Mutating a minibinder against a Parcubacteria nucleotidase

Target, a nucleotidase from the Parcubacteria group: MPAVREVLGVDIGGVIIDRARNDETIASFFDEDYLQTPAIPGAFDALRQLVKQRFGPNVFLVSRCKRGTPLNKGVLEKTEEWLAYHGFFDYTGINPENVRFCDQPFQKAGICREQGITYFVDDRLSVLAHMVSVVPNLFLFRPNMVEVRRSGRSLYGIQRVNSWQEVLKYLLPEGQLAVTG

Starting binder, 92 residues: SKKKKIRKILREMRKEMEKMINEDPSLSPAMIDELEDAKDDFMAMVNYKDVLEQMKSFIKDVRKIYKKHNKPSGFEDLFAIVKRYLKEIEKL

In silico complex, binder last:
Amino acid sequence: MPAVREVLGVDIGGVIIDRARNDETIASFFDEDYLQTPAIPGAFDALRQLVKQRFGPNVFLVSRCKRGTPLNKGVLEKTEEWLAYHGFFDYTGINPENVRFCDQPFQKAGICREQGITYFVDDRLSVLAHMVSVVPNLFLFRPNMVEVRRSGRSLYGIQRVNSWQEVLKYLLPEGQLAVTG
Amino acid sequence: SKKKKIRKILREMRKEMEKMINEDPSLSPAMIDELEDAKDDFMAMVNYKDVLEQMKSFIKDVRKIYKKHNKPSGFEDLFAIVKRYLKEIEKL
């Protein structure tokens, strides 16, 4: 039996970039010092290992990021600059041509269908809910627990994870024991 | 400087909006996500020379979200927050 092609899709905000932080000791992603916003712990190392050990070139970034105007950078431009500034693509081995942006969260499911994505990591339950019929393997990453409790829905078919170390335990069970932040 | 004062006011507005959004039991998960996205888009694009016009545009975006989800009465609480901070910036 030929192997089924595995393709990983990864959200950026709240999964790679800790841009929801509004801690006075940490630079806000939405201010002029957005390049100083920290990465989510373990994201760079975990994605590097996932590229090297399982998915190879088949890793996509899929994120809702609105483009700015000529006078004012939006989330899209700041996100692209952050990834470049921190050397994300060189470090992980992810192809920068594998980045897909959309305007609305529900559009991520369409991107997953187009790219044949079989595994997806996102911090938003509402996004993953649109994907349950499209993507066989869904990970709810460090979700807002208010959202989870209000949904009232079972997380059946969606694996909740609280760290990249937990993601790696599911995706690299043999021989993956270390994730450095 | 006026820019630093506006930045501080906008950060306080963001914190208060996040608290209200997370504490309002009538908001669905999808609605919470849309409101947070609109807030993030506004905060990323803010131009301190045009901040008042951008805040007015942001209010319209929030109103559209509430209308889309058939919850127009809930809009008034977020409108009151944004309006209060808009008035603070006007005084600078």

The site on the target has a basic patch at R64, K66 and R124, an exposed aromatic ring at F30 next to acidic D31 and E32, a loop around N72, and a helix carrying V146, E147 and R150. The binder meets it with its first two helices and the loop between them. All structures and effects here come from a prediction model, and none is a laboratory measurement.

Round 1 mutates M to E at position 45, in the binder's second helix. Predicted binding is reduced. The methionine lies against target G68, N72 and G74, while the glutamate gives up that packing for a salt bridge with target K66. Binder N22 also loses its hydrogen bond to target N144. The charge pair apparently cannot replace a flexible, nonpolar side chain fitted against the loop.

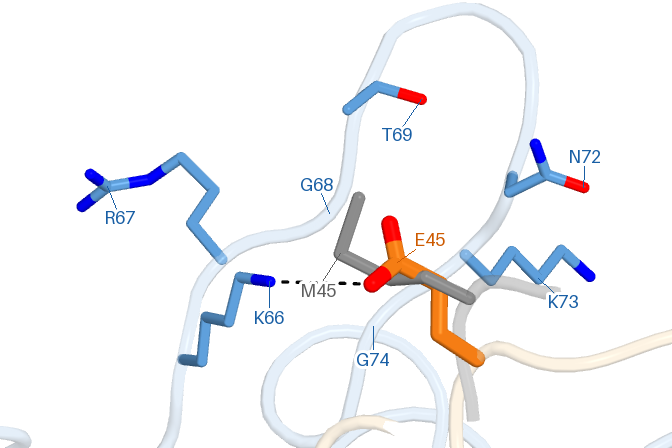
M to E at position 45 near target K66, G68, N72 and G74, with the old side chain gray, the new one orange and target residues blue. Throughout, dashed lines are the polar contacts of just the one model drawn; the text counts only contacts that most of the models share.

Round 2 combines R to Q at position 14 with A to W at position 44, giving a poorer predicted binder than the starting design. Both residues at 14 only graze the target. The tryptophan reaches target R19 and F29 but loses the alanine's backbone hydrogen bond to target K78. Its bulk may displace the helix, though the two mutations are not separated.

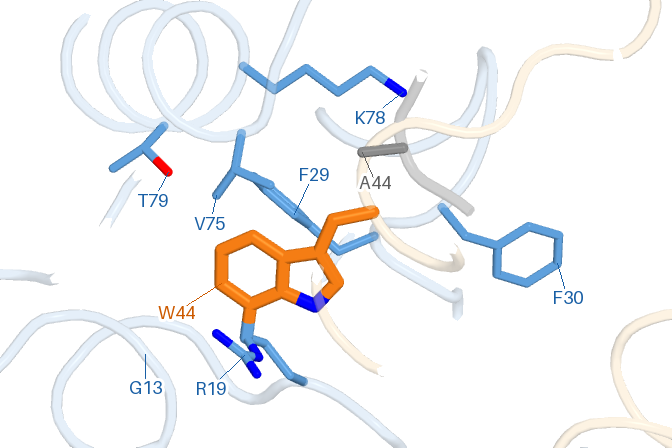
A to W at position 44 near target R19, F29, V75 and K78.

Round 3 changes D to G at position 33, in the second helix. Predicted binding is improved, and this design becomes the current lead. The aspartate forms a salt bridge with target R124 and a hydrogen bond with S126, but it also sits close to the target's negatively charged E147. Glycine hardly contacts anything. Relief of that repulsion plausibly outweighs the lost bonds.

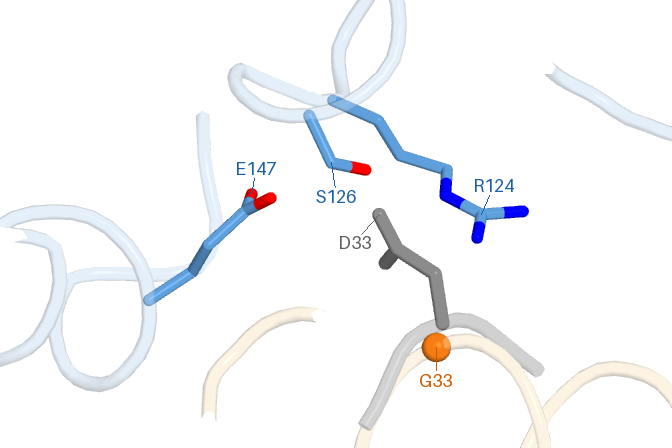
D to G at position 33 near target R124, S126 and E147.

Round 4 tries M to A at position 45, and the result is a poorer predicted binder than the current lead. Alanine only brushes the target loop where methionine rests on G68 and N72. Together with round 1, this suggests that the position needs both reach and nonpolar surface.

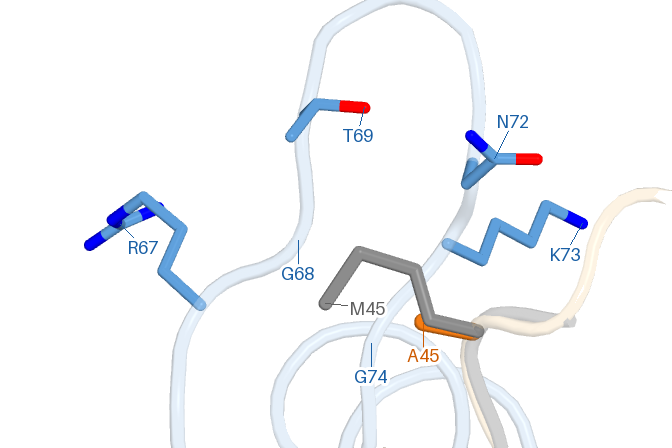
M to A at position 45 near target G68, N72, K73 and G74.

Round 5 mutates D to E at positions 24 and 37. Predicted binding is sharply reduced. In the binder's loop, residue 24 keeps its backbone hydrogen bond to target R150. At 37, the aspartate pairs with both target R64 and R124, whereas the longer glutamate keeps R64, touches P105 and lets go of R124. Side-chain length may matter here even at constant charge, although the mutation at 24 could contribute.

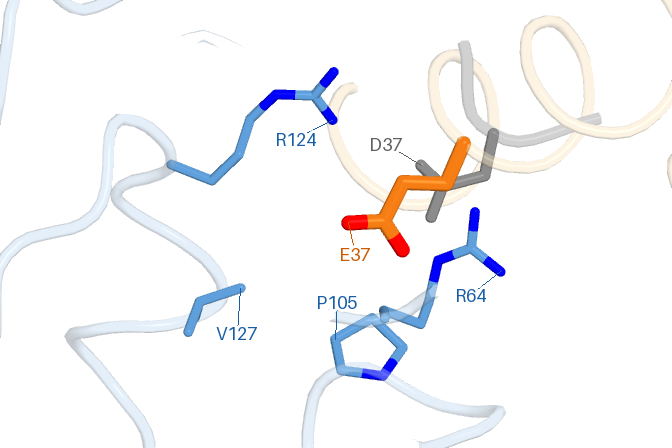
D to E at position 37 near target R64, P105 and R124.

Round 6 pairs K to A at position 15 with G to D at position 33, producing a much poorer predicted binder. The alanine loses most of the lysine's contact with target N22. The aspartate regains its bonds to target R124 and S126, along with its closeness to E147. Binder N22 and L27 also lose their hydrogen bonds to target N144 and R150, respectively. The direction agrees with round 3, but the share due to position 15 is unknown.

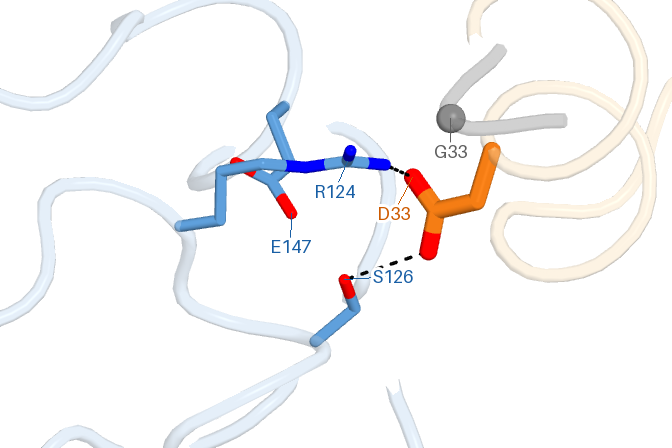
G to D at position 33 near target R124, S126 and E147.

Round 7 introduces K to R at position 8 and N to L at position 22, and predicted binding is reduced. Neither residue at 8 makes lasting contact with the target. Leucine at 22 retains the contact with target V146 and the backbone bond to R150, but it has no amide to hydrogen-bond with N144. That missing bond is the likelier cause.

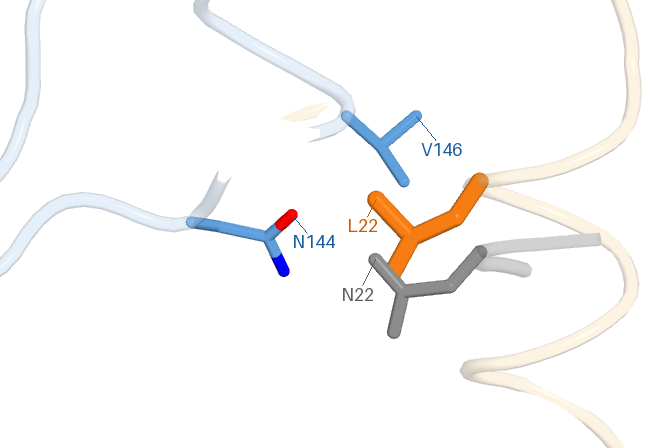
N to L at position 22 near target N144 and V146.

Round 8 mutates D to Q at position 37 and M to E at position 45. This is a far poorer predicted binder. The model cannot place it reliably on the target, so its contacts cannot be interpreted. The pair removes the charge that engages target R64 and R124 as well as the methionine that covers G68 and N72, and both losses may count.

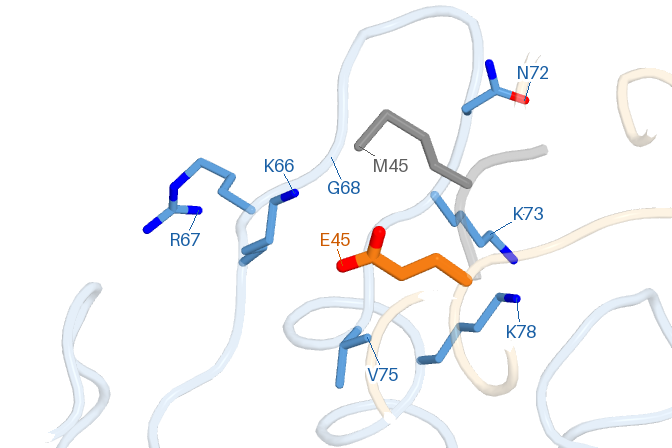
M to E at position 45 near target K66, G68 and N72.

Round 9 takes D to T at position 40 and A to G at position 44. Predicted binding is essentially unchanged, so the current lead stays. Threonine rests on target F30 as aspartate does. Glycine gives up the alanine's contacts with target F30, G74 and V75 but keeps the backbone bond to K78, which may matter more than the methyl group.

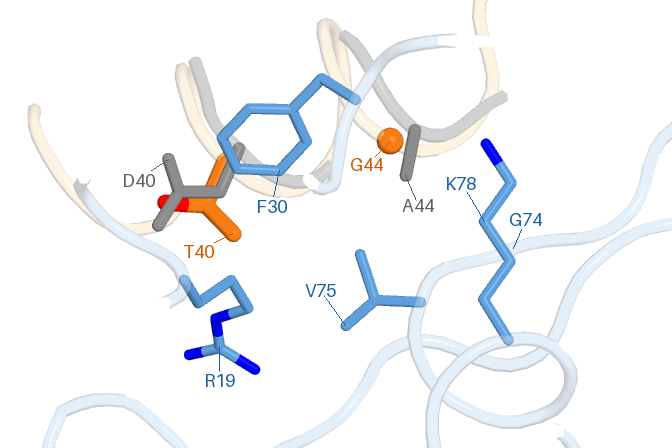
A to G at position 44 and D to T at position 40 near target F30, G74, V75 and K78.

Round 10 changes K to L at position 3, with no appreciable effect on predicted binding, and the mutation is not kept. The lysine's salt bridge with target E32 disappears, and leucine finds no partner. An exposed charge pair near the end of the binder seems to add little, perhaps because water competes for both charges.

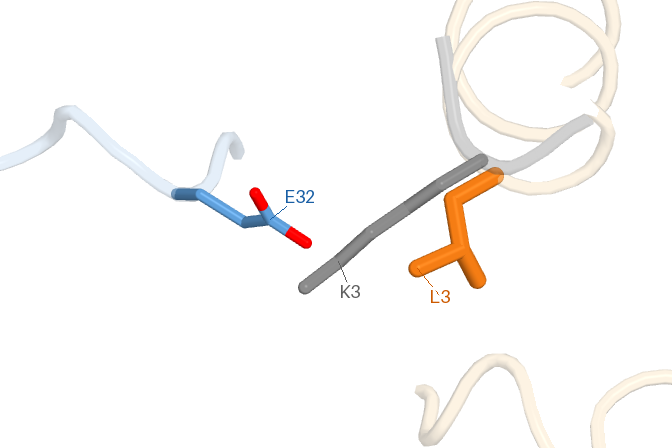
K to L at position 3 near target E32.

Round 11 mutates L to P at position 27, in the loop between the helices. Predicted binding is greatly reduced. The leucine's backbone hydrogen-bonds to target R150, while proline scarcely reaches it, and binder M45 also loses contact with target N72. The rigid proline ring probably reshapes the loop that holds the backbone in position.

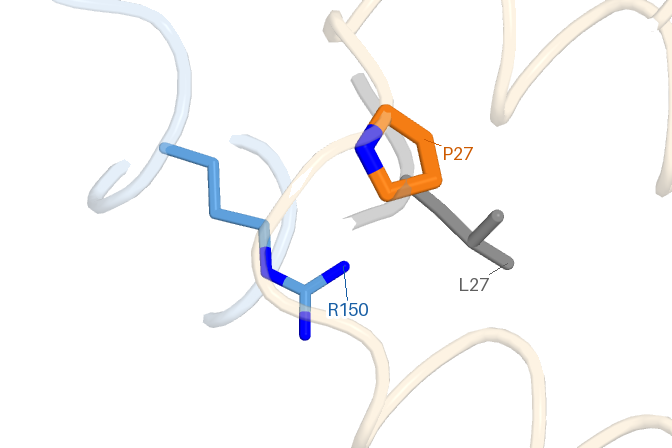
L to P at position 27 near target R150.

Round 12 joins D to N at position 40 with M to Q at position 43 and yields a poorer predicted binder. Both positions still touch target F30, but binder A44 no longer does, and the hydrogen bonds from binder R14 to target S28 and binder N22 to target N144 are lost. A polar glutamine may suit the aromatic ring less well than methionine, though it is not tested alone.

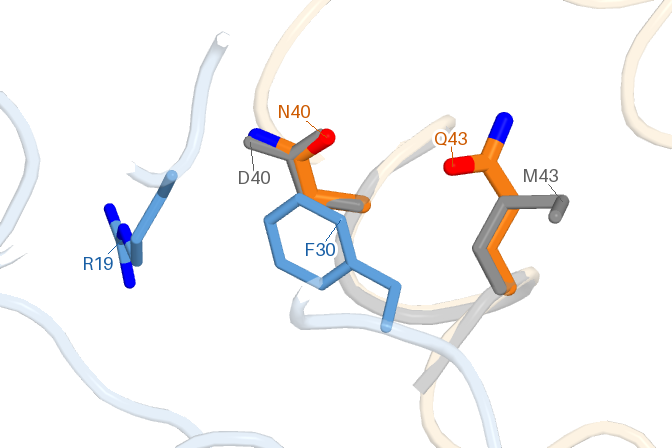
D to N at position 40 and M to Q at position 43 near target R19 and F30.

Round 13 changes R to H at position 14, in the first helix. Predicted binding is reduced. In the current lead, the arginine lies against target N22 and F30 and hydrogen-bonds to S28 and the R19 backbone. Histidine keeps none of these contacts, presumably because it is too short.

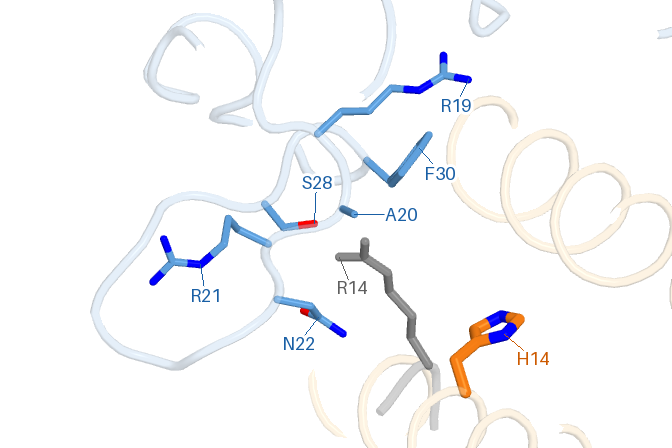
R to H at position 14 near target R19, N22, S28 and F30.

Round 14 tries E to W at position 18, which makes a poorer predicted binder. The glutamate only skims target N22 and the tryptophan makes no lasting contact, so direct contacts explain little. The effect may be indirect, since binder R14 loses target S28 and F30, and binder N22 loses target N144.

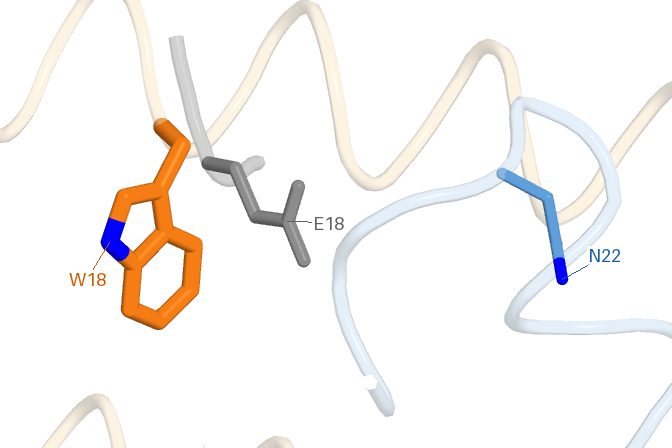
E to W at position 18 near target N22.

Round 15 mutates I to M at position 32 and N to K at position 47. The result is a better predicted binder and becomes the current lead. Isoleucine touches only target R150, while the longer, unbranched methionine also spreads over V146 and E147. The lysine lies against target N72 without the asparagine's hydrogen bond, and binder D50 now bonds to N72 instead. Either mutation, or both, could account for the gain.

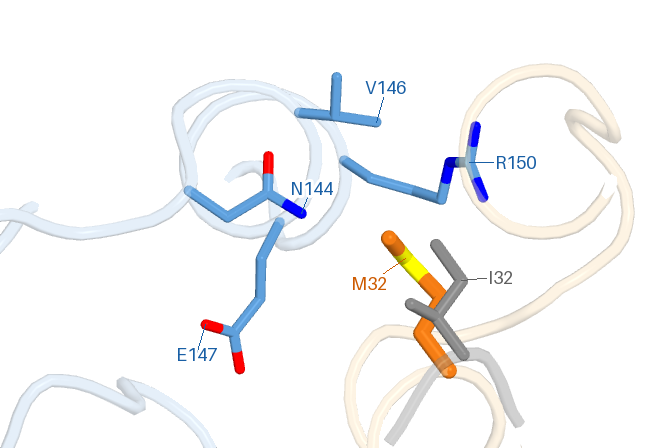
I to M at position 32 near target V146, E147 and R150.

Round 16 changes A to D at position 30, in the second helix. Predicted binding stays about level, and the mutation is not carried forward. Alanine has no lasting target contact and aspartate only grazes target S126, so this position appears peripheral.

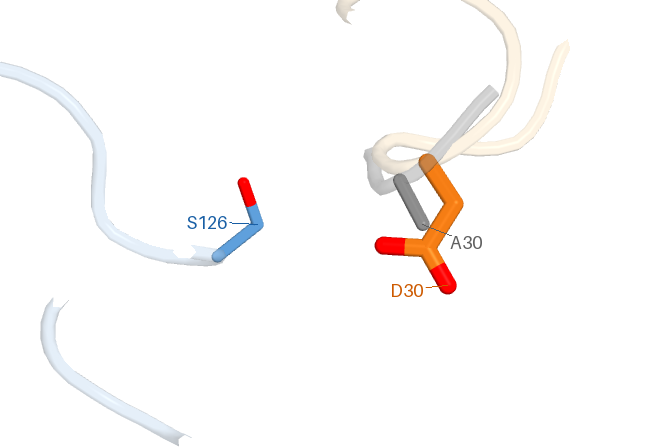
A to D at position 30 near target S126.

The best design overall is the one from round 15, a much better predicted binder than the start, with a confidently modelled interface. It carries I to M at position 32, D to G at position 33 and N to K at position 47.

Final binder: SKKKKIRKILREMRKEMEKMINEDPSLSPAMMGELEDAKDDFMAMVKYKDVLEQMKSFIKDVRKIYKKHNKPSGFEDLFAIVKRYLKEIEKL

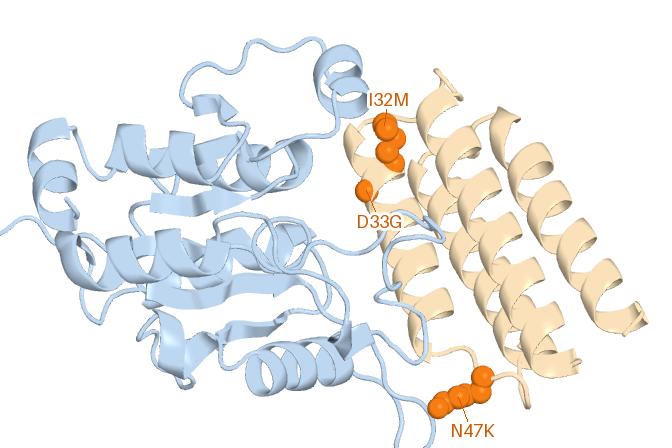
The final complex, with the target pale blue, the binder pale orange and side chains that differ from the start shown as orange spheres.

Against this target, the predictions favor a binder that offers backbone hydrogen bonds to target R150 from positions 22, 24 and 27, with asparagine at 22 to reach target N144. They favor a short acid at 37 between target R64 and R124, a long arginine at 14 reaching target S28 and F30, and methionine at 45 against the target's N72 loop. With less certainty, because these positions change only in pairs, they favor methionine at 32 over target V146, lysine at 47, a nonpolar residue at 43 and a small one at 44. Positions 3 and 30 tolerate the mutations tried.

The predictions disfavor an acid at 33 beside target E147, where glycine does better, along with proline at 27 and tryptophan at 18. A salt bridge alone does not ensure better predicted binding, since its value seems to depend on the neighboring charges and on the packing given up to make it.